# Designing a minibinder for UDP-N-acetylglucosamine pyrophosphorylase

This site on UDP-N-acetylglucosamine pyrophosphorylase from Planctomycetota poses a mixed chemical problem. It presents a short strand with backbone available for hydrogen bonding, flanked by loops that hold both nonpolar and acidic side chains. A binder must cover the greasy surface while compensating the polar groups for any water they lose.

Target sequence: MSRGVTIVDPLTTWIEMDVSIGQDTLIQPQTVIRRGVEIGTDCEVGPFAHIRSGSILGNGVVIGDFVEVNRSQIKDGAKAKHLAYLGDATIEENANIGAGAVVANYDGKKKHHTLIKEGAFVGSGSVIVAPGHVGKNATIGAGAVVPPGKVIEDGTTVIGVPAKNMVKKPQSKSEDGDDEKGS

Starting design, a 68-residue minibinder: SPRAFLTLRPNGRGNFADFLRSLDPDISEEELARLEREAEEHGSVRAIYSVDEDGRRVLRLDEEARRR

Structure prediction before any mutation:
Amino acid sequence: MSRGVTIVDPLTTWIEMDVSIGQDTLIQPQTVIRRGVEIGTDCEVGPFAHIRSGSILGNGVVIGDFVEVNRSQIKDGAKAKHLAYLGDATIEENANIGAGAVVANYDGKKKHHTLIKEGAFVGSGSVIVAPGHVGKNATIGAGAVVPPGKVIEDGTTVIGVPAKNMVKKPQSKSEDGDDEKGS
Amino acid sequence: SPRAFLTLRPNGRGNFADFLRSLDPDISEEELARLEREAEEHGSVRAIYSVDEDGRRVLRLDEEARRR
């Protein structure tokens, strides 16, 4: 039989009512998909993933092992491959969620939303305390803790606990167009 | 028991039948045609996915969803 098997091991895969799945999506073993979840085309989900109600995955999304997604929108091409928790989040196109990253959506009283914009890179083991805002193509360094309400601007890098903007090596003003020369 | 009620959506690149067979390799041509016809008419199709007592994957049109 072809390599087009959509549900790799149906005996270990739990899919609840009203789930939608687009063509050419692959569901790996030991994956739980709750009621009403929408999954687009050409996704890879699992193994050992838990996609909870209220969640919507776009097209070409990767949700890997030991990842939990709850009430979140994961847009086209975004990836969270390992050990992440994504709650009450909008993760825009092609963002990368590093291994073990956590969106801390509950503060003990109420839940807060986090926006992770297109192309952002969320470093492994980092924590975003909601409400969160990660700008387009921004980077959160590995292990960073982003305090609630911090706005991470487009194209910037934050590191540390608490996360702060990383100071780039200065260039002269006559060379401001050459910021990419540094490393 | 393990029955999943699925909405299955074509990706616009054709070969939706191969996708349906990836869910139920032994699906009859008649059932396949029913599922394809519904997807063509509505842009998606509601189906019941299950594993029978022999471990075989079974995909069938969800007739009751059509009335709702």

All structures and binding effects here are predicted, not measured. Each variant is made from the best design so far and compared with it, and its replacements carry forward only if it does better.

## P10F/R13K/S22G/E40R

Problem: Is P10F/R13K/S22G/E40R likely to gain or lose affinity for the target?

Solution: It is likely to lose affinity, and its placement on the target becomes uncertain. In the starting design, the binder's loop residue R13 forms salt bridges with target D24 and D42, while S22 in helix 1 packs against target G4 and hydrogen-bonds to T6. Binder P10 only grazes the target, and E40 makes no lasting contact. Lysine keeps the charge but may bridge the acids less well, though no single replacement can be blamed.

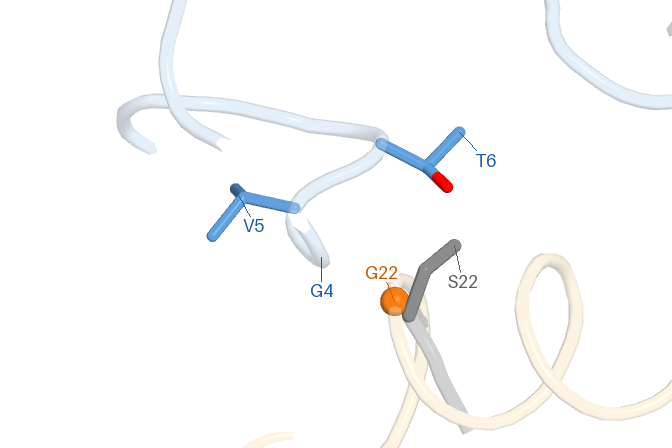
S22G is shown near target G4, V5 and T6, with the old side chain gray, the new one orange and target residues blue. Dashes in these pictures mark polar contacts in a single prediction; some don't hold up in repeat predictions, and the text doesn't count them.

## Y49V

Problem: Is Y49V worth pursuing for binding?

Solution: No, it is predicted to bind far worse, with no reliable bound arrangement. Binder Y49, in strand 2, lies against target I7 and P10. Valine is also nonpolar but much shorter, so in this design it probably leaves that patch poorly covered.

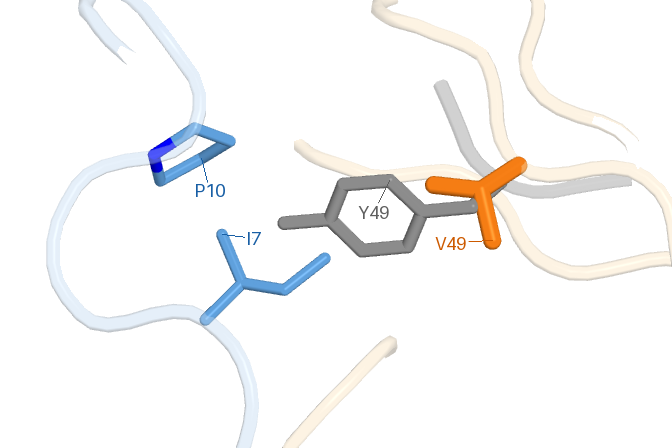
Y49V is shown with target I7 and P10.

## S22G

Problem: Does S22G on its own compromise predicted binding?

Solution: It doesn't; it strengthens predicted binding and is carried forward. Glycine gives up the serine's hydrogen bond to target T6 and only brushes G4, V5 and T6, while binder F16 gains packing against target Q23. Removing the side chain may let helix 1 settle more comfortably. A replacement from a losing group can evidently help alone.

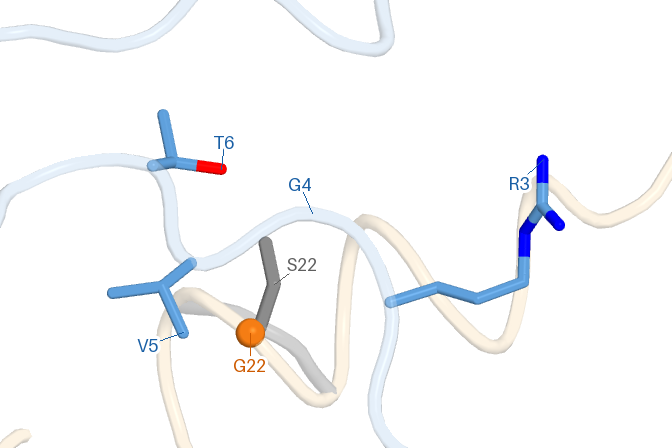
S22G is shown with target R3, G4, V5 and T6.

## F5Y/R9Y/R13Y/L23I

Problem: Is F5Y/R9Y/R13Y/L23I likely to hurt the interaction?

Solution: Yes, it likely hurts a great deal, and no dependable complex emerges. In binder strand 1, F5 packs on target M17, while R9 pairs with the backbone of target I21 and Q23 and hydrogen-bonds to S20 and the I39 backbone. Binder L23, in helix 1, covers target T6 and I7. Replacing R9 and R13 with tyrosine removes positive charge near target D24 and D42, a plausible cost that cannot be separated from the other changes.

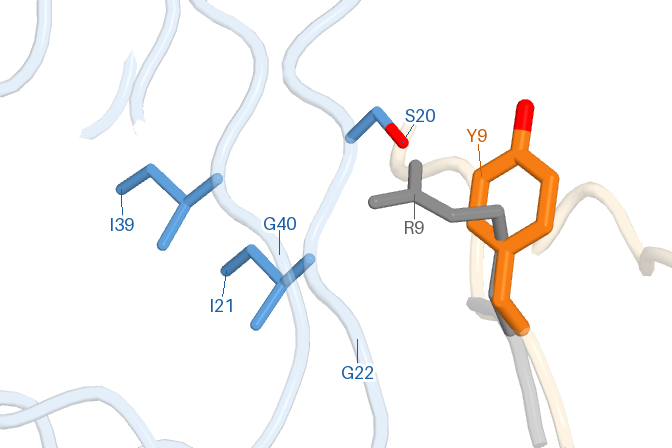
R9Y is shown with target S20, I21, G22, I39 and G40, the variant laid onto the earlier design's pose.

## A4Q/P10I/N11L/F19L

Problem: Is A4Q/P10I/N11L/F19L predicted to be a stronger or weaker binder than the best design so far?

Solution: Much weaker, by prediction, and its position is unresolved. Binder loop residue N11 hydrogen-bonds to target Q23 and D24, and leucine's side chain cannot form such bonds. Binder F19, in helix 1, spreads its ring over target T6, G22, Q23 and D24. Meanwhile, A4Q puts a polar group where alanine meets target I15, and P10I removes a constraint on the binder's loop. Any of these could contribute.

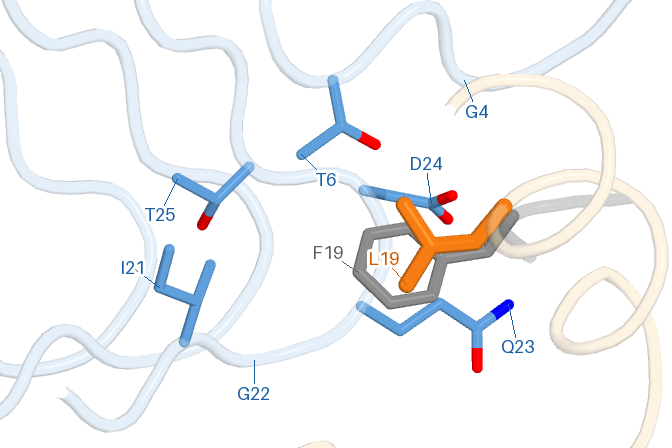
F19L is shown with target G4, T6 and I21 through T25, the variant overlaid on the earlier design's pose.

## Y49S

Problem: Would you keep Y49S or drop it?

Solution: Drop it; predicted binding suffers badly, and the binder finds no convincing placement. Small, polar serine is a poor stand-in for a ring against target I7 and P10. As with valine, this design seems to have nothing that makes up for the lost packing.

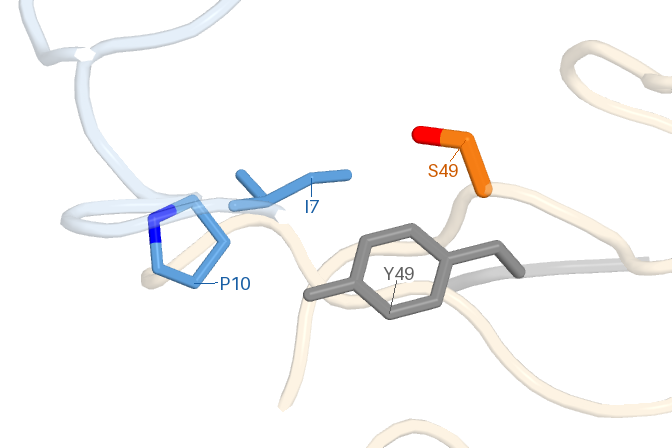
Y49S is shown with target I7 and P10, the variant laid onto the earlier design's pose.

## A4Y

Problem: Assess whether A4Y is likely to gain or lose affinity.

Solution: It is likely to gain a great deal, and it joins S22G in the best design so far. Alanine at this strand 1 position touches only target I15. Tyrosine packs on both I7 and I15 and hydrogen-bonds to the backbone of target P10 and T13. Binder P2 also comes to rest against target P10 and L11. Tyrosine probably suits this spot because its ring covers nonpolar surface while its hydroxyl satisfies nearby backbone groups.

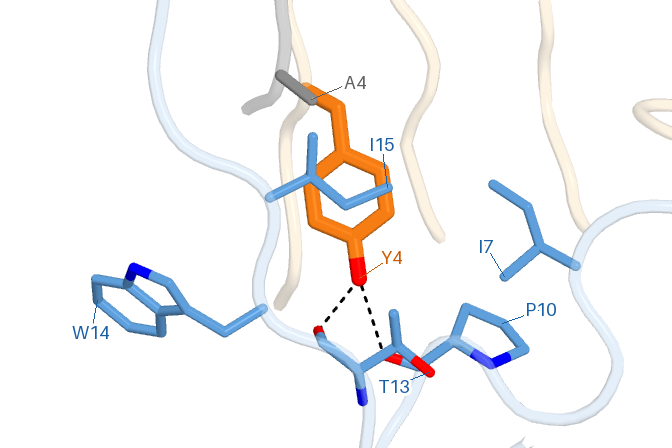
A4Y is shown with target I7, P10, T13, W14 and I15.

## T7I/G14L/Y49I/V51M

Problem: Is T7I/G14L/Y49I/V51M worth pursuing for binding?

Solution: No, it is expected to bind much worse, and its docking is uncertain. Binder T7, in strand 1, pairs with the backbone of target V19 and I21 and packs on S20. Binder G14 hydrogen-bonds through its backbone to target Q23, in a loop that leucine might distort. In strand 2, Y49I and V51M both reshape the surface against target P10. The individual costs are unknown.

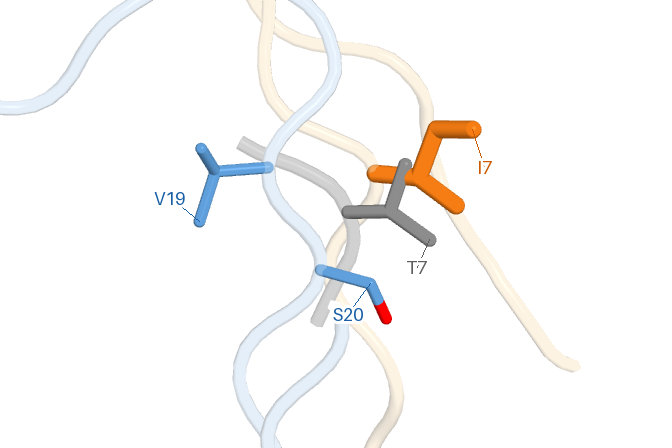
T7I is shown with target V19 and S20.

## N11L/F19L/G22A/L59V

Problem: Tell me if N11L/F19L/G22A/L59V compromises predicted binding.

Solution: Yes, predicted binding is severely compromised, leaving no trustworthy complex. N11L and F19L again remove an amide and a ring beside target Q23 and D24. G22A adds a methyl group near target G4, V5 and T6, while binder L59, in strand 3, has no persistent target contact. The recurring pair is suspect, but neither member is tested alone.

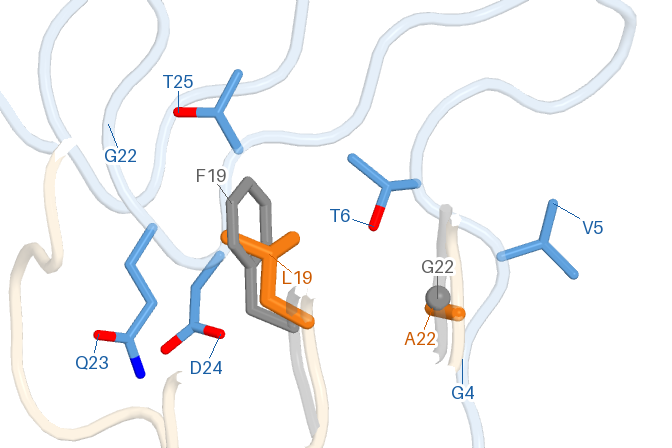
F19L and G22A are shown with target G4 through T6 and G22 through T25, the variant overlaid on the earlier design's pose.

## R9Q

Problem: Could you say whether R9Q is likely to hurt the interaction?

Solution: Yes, it likely hurts. Glutamine preserves the backbone pairing with target I21 and Q23 but loses the hydrogen bonds to S20 and the I39 backbone. Arginine's long reach and multiple donors appear to add a grip beyond strand pairing.

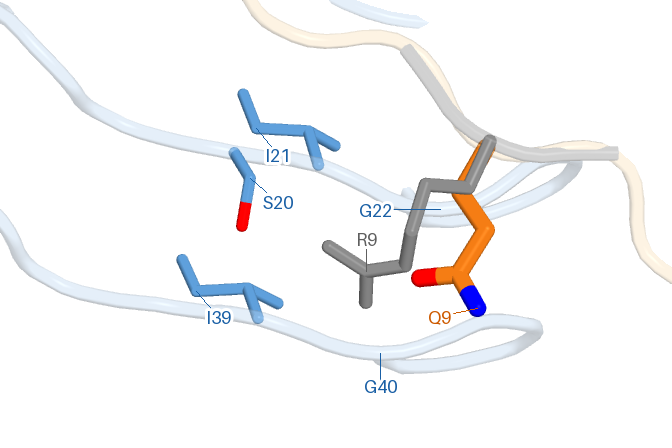
R9Q is shown with target S20, I21, G22, I39 and G40.

## Y49S, with Y4 present

Problem: Is Y49S now expected to bind more strongly or more weakly than the best design so far?

Solution: Far more weakly, in the prediction, and again without a settled placement. Binder Y4 now shares target I7 with Y49, but that added coverage apparently cannot by itself offset losing the ring against target I7 and P10.

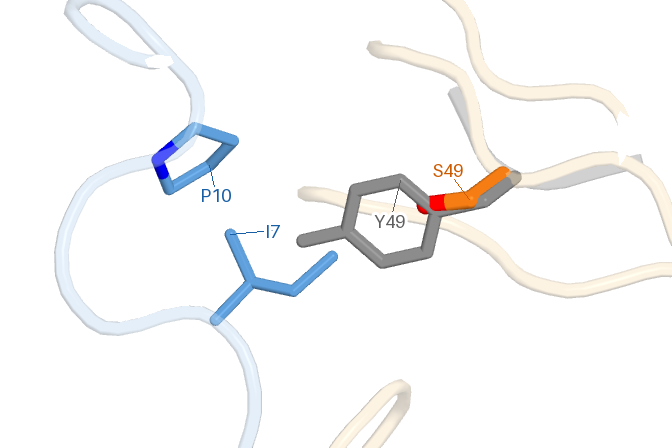
Y49S is shown beside target I7 and P10, the variant laid onto the earlier design's pose.

## E36L

Problem: Should E36L be kept or dropped?

Solution: Drop it; modelled binding suffers. Neither glutamate nor leucine at this helix 2 position holds a contact with the target. Elsewhere, binder N15 loses its backbone hydrogen bond to target Q23. The effect may be indirect, and the contacts do not explain how it arises.

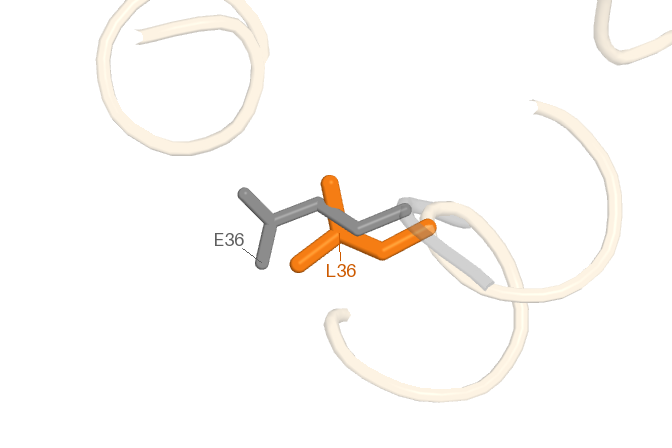
E36L is shown, with no target residue close enough to draw.

## N15R

Problem: Is N15R likely to gain or lose affinity?

Solution: Likely neither; affinity probably holds, so N15 stays. Both residues in this binder loop hydrogen-bond to target Q23 through their backbone. The side chain is not involved, which may be why the added length and charge make little difference.

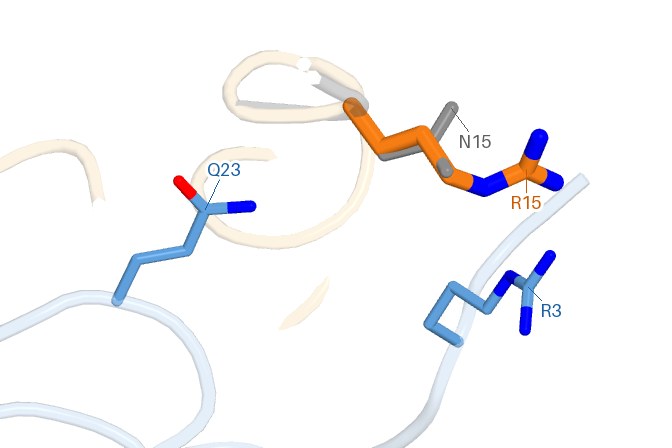
N15R is shown with target R3 and Q23.

## Y4G/F5R/N11L/G22A

Problem: Is Y4G/F5R/N11L/G22A worth pursuing for binding?

Solution: No, it is predicted to bind far worse, with no clear way of docking. Y4G removes the ring against target I7 and I15 along with its hydroxyl, and glycine may loosen the strand. F5R puts a charge beside target M17, N11L removes the amide near target Q23 and D24, and G22A may crowd target T6. The blame cannot be divided.

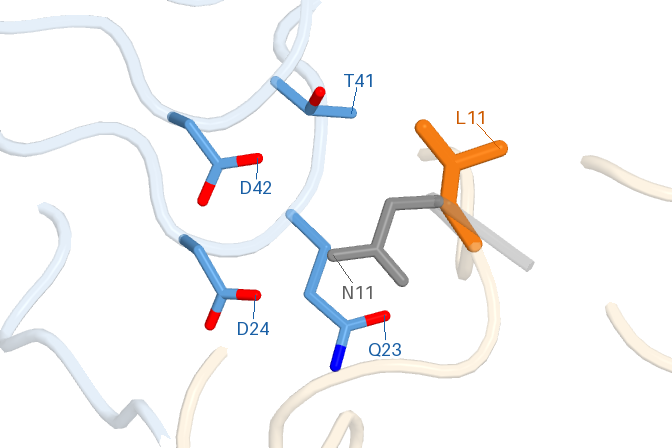
N11L is shown with target Q23, D24, T41 and D42.

## F5L/L23F/E29P/Y49S

Problem: Does F5L/L23F/E29P/Y49S compromise predicted binding?

Solution: It doesn't; predicted binding strengthens, and all four replacements carry forward. Binder S49 no longer holds onto the target, and L5 only skims target E16 through V19. Binder F23 packs on target T6 and I7, as leucine did, and position 29 in helix 2 stays clear of the interface. Binder L6 gains packing on target I21, while F16 loses target Q23 and F19 loses target D24.

Y49 is therefore dispensable in the right setting. The larger F23 may take over some coverage of target I7, but no variant isolates its contribution.

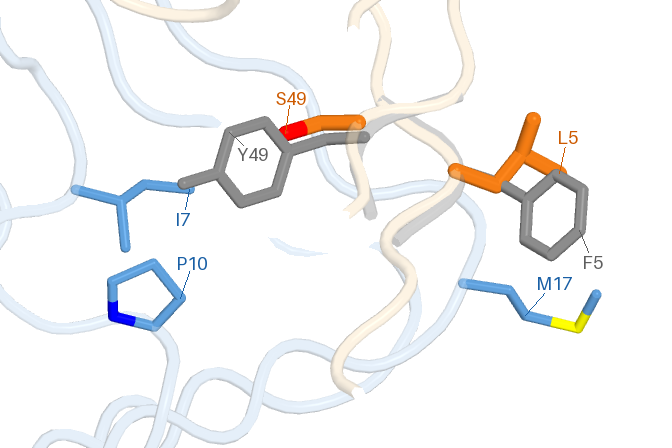
F5L and Y49S are shown with target I7, P10 and M17.

## T7S

Problem: Is T7S likely to hurt the interaction?

Solution: Yes, it likely hurts, so T7 stays. Serine retains the backbone pairing with target V19 and I21 and the packing on S20, and binder R13 even gains a salt bridge with target D24. These contacts do not explain the loss, although threonine's branched side chain generally favors a strand more than serine does.

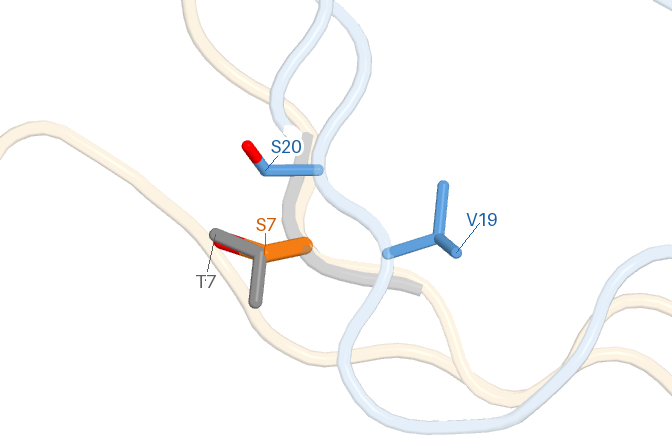
T7S is shown with target V19 and S20.

## The final design

The best design overall carries A4Y/F5L/S22G/L23F/E29P/Y49S. It is predicted to bind far better than the start, with a confidently modelled interface.

Final sequence: SPRYLLTLRPNGRGNFADFLRGFDPDISPEELARLEREAEEHGSVRAISSVDEDGRRVLRLDEEARRR

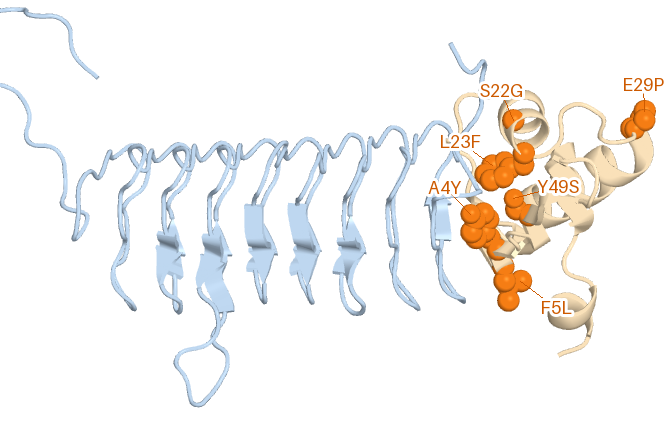
The whole final complex is shown with the target pale blue, the binder pale orange and side chains that differ from the start as orange spheres.

## What this target wants from a binder

The predictions favor a binder strand paired with the backbone of target V19, I21 and Q23. They prefer threonine to serine at binder position 7, and arginine to glutamine at position 9, where it reaches the target I39 backbone.

At the nonpolar end, they strongly favor tyrosine at binder position 4, covering target I7, P10 and I15 and hydrogen-bonding to nearby backbone. Binder P2, F23, V51 and R57 complete the packing around target I7 and P10. Glycine is preferred to serine at binder position 22.

At the polar end, the best model keeps binder N11 and F19 against target Q23, R13 paired with target D42, and R46 paired with target D18. These are not tested singly, so their individual importance is less certain. Binder position 15 works through its backbone and tolerates arginine.

The predictions discourage trading the loop's polar side chains for greasy ones, though that evidence comes from grouped replacements. They also discourage shrinking Y49 on its own, and E36L warns that a position away from the interface can still matter.